The target is an alpha/beta hydrolase from Exiguobacterium.

Target sequence: MLDQFSFTLPTEVIRGRKRIVRVYRPDFVSADERIPVLYMHDGQNVFDGKTATIGEGWSIDRHIEDLKLPLMVVAIASAPDWLDRYDEYSFYEDEMLYRRIGPELAKTRPTLGGRGRAYADWLMKELKPWIDERYATDPDDVGVMGSSMGGVISLYMMTAYPSIRRVGSLSTAA

Starting minibinder: SRRERRDRAFRRFLARLREVLRRRGGEVAVPLPFRDSRYDADLMEAFLRQMRRIAEEEGLRELAAAVDEALRIFDELRR

Computed backbone of the complex, before any changes:
Amino acid sequence: MLDQFSFTLPTEVIRGRKRIVRVYRPDFVSADERIPVLYMHDGQNVFDGKTATIGEGWSIDRHIEDLKLPLMVVAIASAPDWLDRYDEYSFYEDEMLYRRIGPELAKTRPTLGGRGRAYADWLMKELKPWIDERYATDPDDVGVMGSSMGGVISLYMMTAYPSIRRVGSLSTAA
Amino acid sequence: SRRERRDRAFRRFLARLREVLRRRGGEVAVPLPFRDSRYDADLMEAFLRQMRRIAEEEGLRELAAAVDEALRIFDELRR
């Protein structure tokens, strides 16, 4: 079963603060069985190719069905622009990388990075409780995962939020 | 080479990060990012600097020391 919701992020730095969140719960798990939740960054890539920026998407729902994993997935769409995505997937302003990218970036952006803590706080303190209230979840078995910078912010989150039990990085298929 | 030394230092940091996360009750269930050494040294250094700030805010002294060790090597190789 795949549900879709729209949330408004608390940060003002990024156009399109509304984020599509898709919730997948396997049909082979009863509605009352409490199961782990995997929060995935770049949610537009998680399921089918209609929304994917990497071709056909990752088909995570199919892999869960094939392996019969009792696991929910909460897929959070990224910002559409690469630099806006980098801002959200970096906890702090990155002055070193900003200076090295050069003066063309400075013409259009005052900073680089520094929205990731607010994004992670929203995820852990607002989205997660909202999900745990609406679905039969194990609130103590929480994973985060992503690809590329999504994997990077997943590591930041596991380091900064001790309640996160699992972390991973997804390799993009060639 | 300088790239090989940098990549080794970064991998050592990732191994230490994995140990720290495991001791805090976490599980690293899939490969960590940066397994492909094609990433620019600037992106690796940015990651280390983000982690240093997180380690400081969270009081993770062992992790902060591991970051400082990796950054020292990155600084040496930049000269």

All structures and binding effects described here are computed, and none is measured.

The first mutant carries V30A and P31N, both in the binder's strand. V30 rests against target G168 and S169, while P31 only grazes S169. Computed binding goes up, and this mutant becomes the parent, the design on which further swaps are made. A30 has no lasting contact, but N31 forms a backbone hydrogen bond with the backbone of target S169, and binder E27 now lies against target R166. Proline has no backbone NH, so replacing it probably lets the two strands pair further, though neither swap is tested alone.

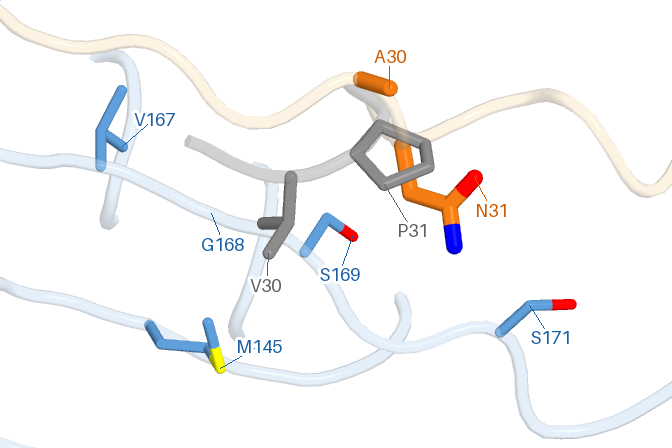
V30A and P31N near target V167, G168 and S169, with old side chains in gray, new ones in orange and target residues in blue. The close-ups each come from a single predicted structure, whose polar contacts are dashed; some don't hold up in repeat predictions, and the text doesn't count them.

Next come E27V and Q50V. E27 pairs its backbone with target R165 and V167 and forms a salt bridge with R166. Q50, in helix 2, hydrogen-bonds to the backbone of target F91 and Y92 and leans on Y92 and Y156. The result is a large predicted loss. V27 keeps the strand pairing and V50 still touches the tyrosines, but the salt bridge and the side-chain hydrogen bonds disappear, and the binder shifts. Valine can supply neither interaction, so either swap could be responsible.

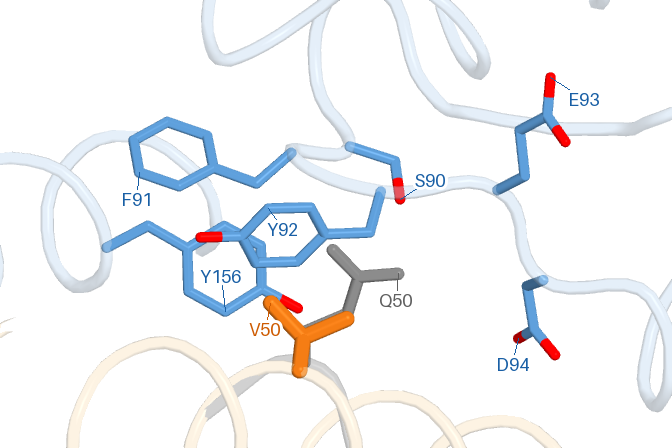
Q50V beside target F91, Y92 and Y156.

P33F and I54W introduce aromatic rings in the loop and helix 2. P33 lies against target G151, V152, L155 and S169, and I54 nestles among target F91, Y92, Y156, T159 and A160. By the model, this mutant is far less likely to bind. It cannot be placed reliably on the target, so its contacts are unknown. Crowding is plausible, since both new side chains are much larger than those they replace.

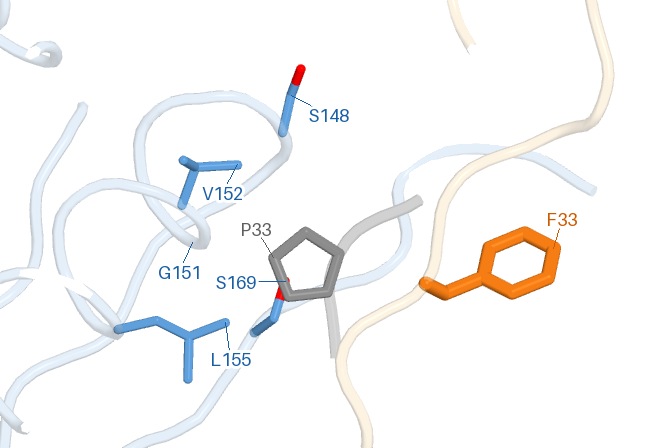
P33F, laid onto the parent's pose, near target G151, V152, L155 and S169.

Q50N shortens the amide that reaches the backbone of target F91 and Y92, and R61E reverses a charge in helix 3 that has no stable target partner. Computed binding is about the same, and the parent stays. N50 keeps the hydrogen bonds and tyrosine contacts, while E61 remains unengaged. Elsewhere, binder R49 gains a salt bridge to target D94, and binder P33 and E45 lose packing. Either amide seems able to serve at position 50.

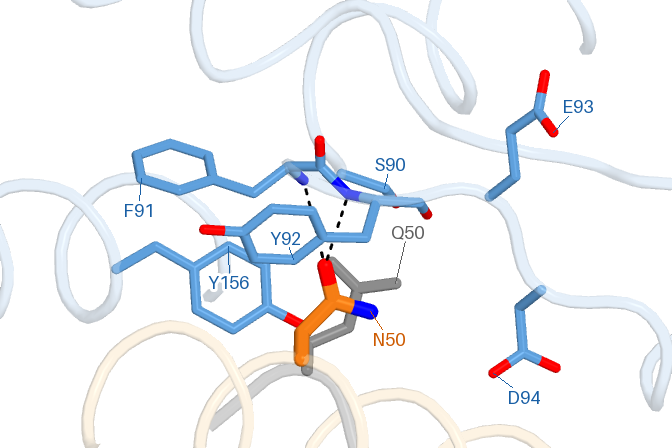
Q50N next to target F91, Y92 and Y156.

Another mutant combines E58Q and L71Q. E58, in helix 2, forms a salt bridge with target R117 and touches A160; L71, in helix 3, makes no regular target contact. The mutant is predicted to bind more weakly. Q58 trades the salt bridge for a hydrogen bond to the backbone of target A160, and binder R35 and E45 lose their contacts, although binder L43 and R49 gain some. The cost may lie in the missing charge, or in a polar residue at 71 unsettling the binder's own fold.

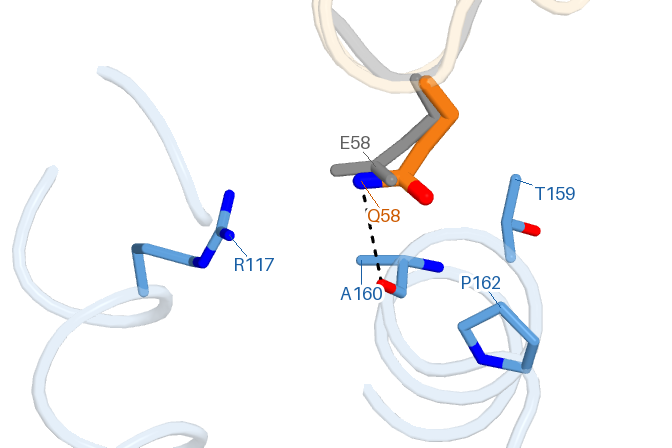
E58Q with target R117 and A160.

A29S changes a strand residue whose backbone pairs with target V167, and I54M changes the side chain enclosed by target F91, Y92, Y156, T159 and A160. Computed binding goes down sharply. S29 keeps the pairing, and M54 keeps most of the packing, losing target A160 while adding a backbone hydrogen bond to Y92. Binder R35 also lets go of target S171. These modest changes hardly explain so large a drop, though flexible methionine may fill the site less well than branched isoleucine.

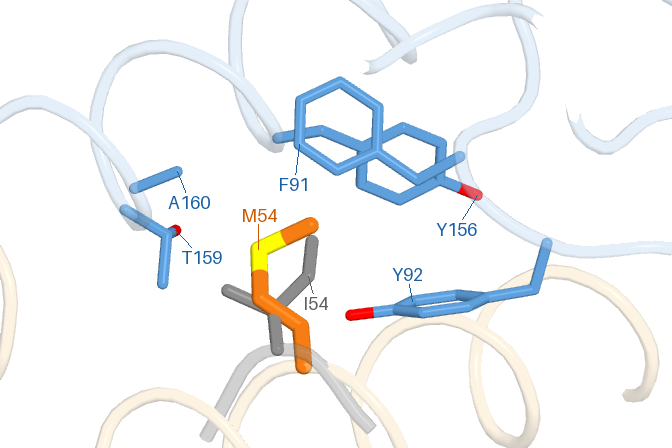
I54M among target F91, Y92, Y156, T159 and A160.

E27W and F47D are tried together. E27 is the charged partner of target R166, and F47, in helix 2, covers target V152, L155 and Y156. The swaps are expected to reduce affinity greatly, and no dependable binding mode emerges. Aspartate would bring a charge onto a hydrophobic patch, and tryptophan cannot form the salt bridge, so both are suspects.

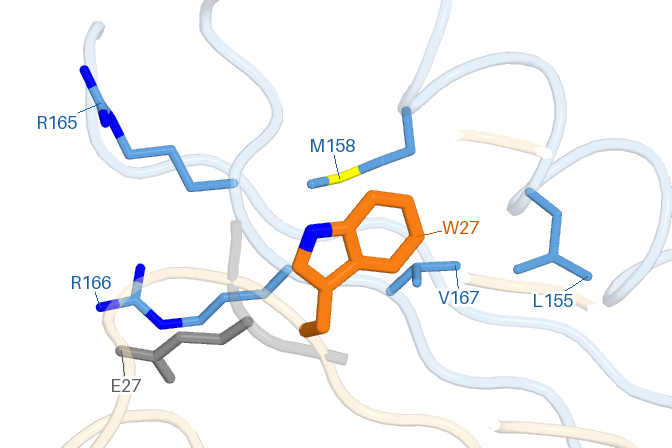
E27W near target R165, R166 and V167.

The next mutant carries A29Y, E45D, Q50Y and E57I. In the parent, A29 pairs with target V167, E45 touches target M96, and Q50 bonds to the backbone of target F91 and Y92. E57 hydrogen-bonds to target Y92 and forms a salt bridge with R117. A large predicted loss follows, with the binder's position left uncertain. Removing the amide at 50 and the acid at 57 may undo the polar contacts around target Y92, but the swaps cannot be judged separately.

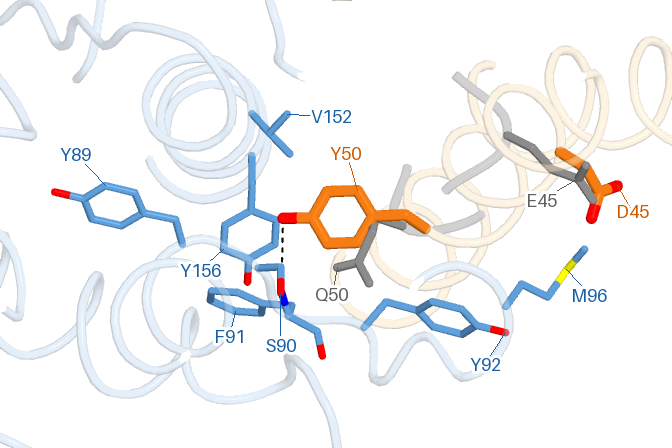
Q50Y and E45D near target F91, Y92, M96 and Y156.

L21V, E27D, F34Y and E45Q each exchange a residue for a close relative. L21, in helix 1, touches target M158 and T159; E27 pairs with target R166; F34 meets target V152; and E45 meets target M96. This mutant is predicted to bind much more weakly. V21 no longer reaches target T159, D27 keeps its backbone pairing but loses the salt bridge, and Y34 and Q45 have no stable partners. Contacts also rearrange around binder P33. Shorter side chains at 21 and 27 probably fall short of the target, and several small losses may add up.

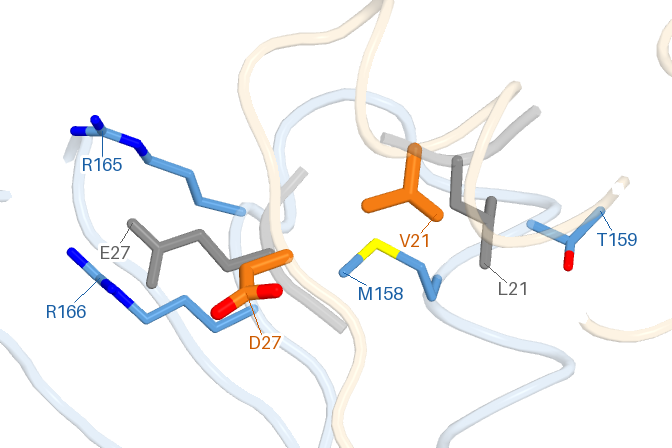
E27D and L21V with target M158, T159, R165 and R166.

P33S, D40E, Q50N and E58Q come next. P33 sits on target G151, V152, L155 and S169, while D40 has no lasting contact. Q50 bonds to the backbone of target F91 and Y92, and E58 pairs with target R117. The outcome is a predicted gain, and all four swaps pass into the new parent.

S33 and E40 do not hold the target, N50 preserves the hydrogen bonds, and Q58 only touches target A160. The strand, however, engages further: binder A29 adds backbone pairing with target S169, and binder A30 settles on target L155. Removing proline may free the loop and let the strand seat better, though no mutant isolates this. E58Q has now appeared in both a loss and a gain, so its salt bridge looks dispensable here, which casts more suspicion on the earlier L71Q.

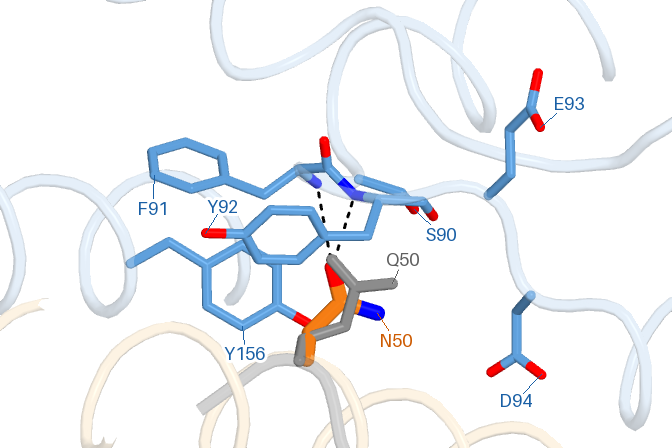
Q50N alongside target F91, Y92 and Y156.

On this parent, E27D and N31L alter the strand. E27 forms the salt bridge with target R166, and the backbone of N31 hydrogen-bonds to target S169. The model finds the mutant far less likely to bind and gives it no trustworthy placement. Aspartate may again be too short for the arginine, although leucine at 31 could contribute.

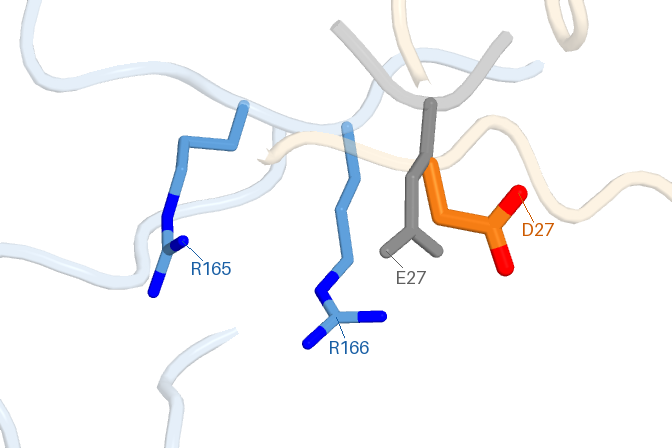
E27D beside target R165 and R166.

E45W and R78E follow. E45 has no persistent contact in this parent, and R78, in helix 3, sits near the like charge of target R100. Predicted affinity is essentially unchanged, so neither swap is kept. Neither W45 nor E78 engages the target. The charge reversal creates no salt bridge, and the repulsion it removes is probably minor.

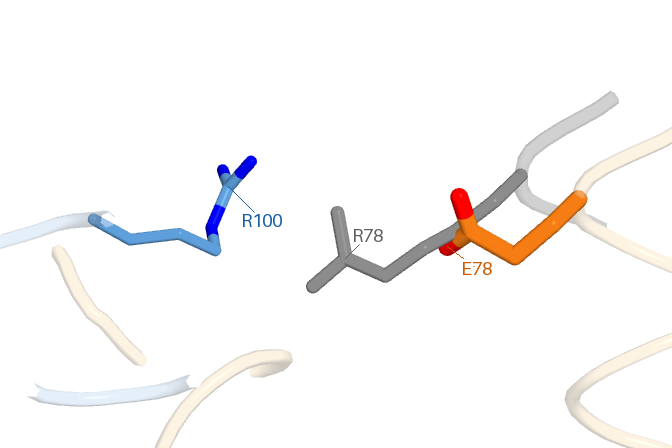
R78E with target R100.

D42P, A46L, R49E and N50R all fall in helix 2. D42 forms a salt bridge with target R100, and R49 forms one with target D94. A46 lightly brushes target Y86, D94, L97 and Y156, and N50 bonds to the backbone of target F91 and Y92. Computed binding falls steeply, and the modelled complex is too uncertain to read. Proline may distort the helix, E49 would face another acid, and the larger residues at 46 and 50 may not fit.

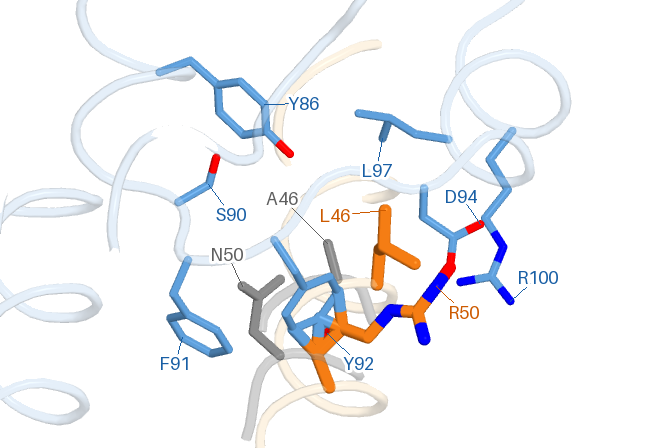
N50R and A46L near target Y86, F91, Y92, D94 and L97.

Another mutant brings together G26R, L32F, A46L and N50V. G26 skims target M158 and R165, and L32 lies on target G151, V152 and L155. A46 sits close to target Y86 and L97, while N50 holds the backbone of target F91 and Y92. The predicted loss is large, again without a reliable pose. Both A46L and valine at 50 have appeared in other large losses, which suggests crowding or missing hydrogen bonds without establishing either.

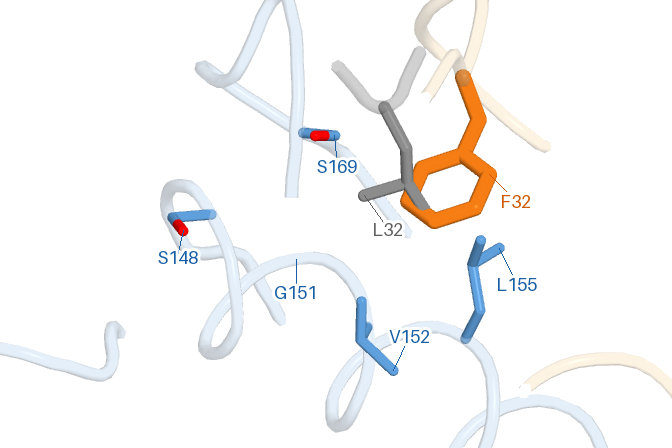
L32F near target G151, V152 and L155.

R5E, N31V, L32F and N50Q are made together. R5, in helix 1, has no regular target contact, and N31 bonds to target S169. L32 covers target G151, V152 and L155, and N50 bonds to target F91 and Y92. These swaps are expected to reduce affinity, and the parent stands. V31 pairs with the backbone of target S169 and S171, and Q50 keeps the amide's hydrogen bonds. However, F32 loses target G151, and binder L17 and A30 both leave target L155. The bulkier ring may disturb packing around that leucine, though the other swaps could share the blame.

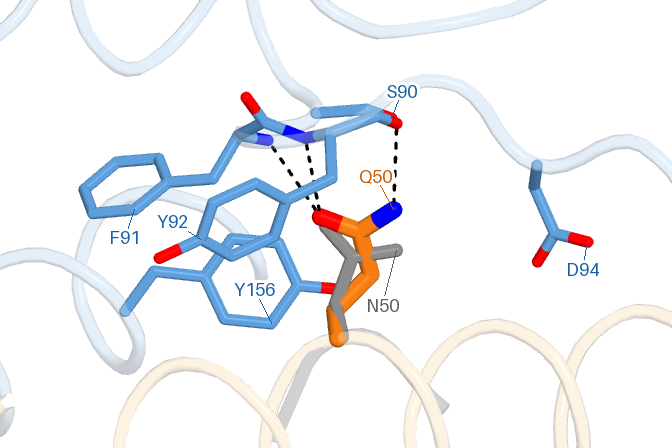
N50Q with target S90, F91, Y92 and Y156.

The best design overall carries V30A, P31N, P33S, D40E, Q50N and E58Q. It is predicted to bind much more tightly than the starting minibinder, and its interface is modelled with confidence.

Final sequence: SRRERRDRAFRRFLARLREVLRRRGGEVAANLSFRDSRYEADLMEAFLRNMRRIAEEQGLRELAAAVDEALRIFDELRR

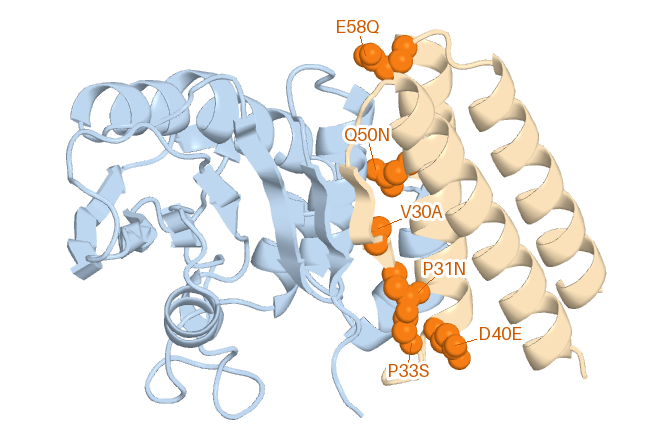
The final complex, with the target in pale blue, the binder in pale orange and the side chains that differ from the start as orange spheres.

The predictions favor a binder whose strand pairs with target R165, V167 and S169 through positions 27, 29 and 31. They prefer glutamate at 27, long enough to reach target R166, and the best design has alanines at 29 and 30 and no proline at 31 or 33. Hydrophobic binder residues L17, L21, L32, F34, F47 and M51 cover the target helix from G151 to T159, and branched I54 fits between that helix and target F91 and Y92. Position 50 suits an amide, asparagine or glutamine, that can bond to the target backbone. Around this core, binder D42, R49 and E57 meet the opposite charges of target R100, D94 and R117, respectively.

The predictions disfavor shortening or neutralizing binder E27, losing the amide at 50, placing a charge at 47, replacing I54 with methionine or tryptophan, and adding bulk at 32 or 46. Each of these swaps is tested only alongside others, so the patterns that recur, especially at 27 and 50, are the firmest guides.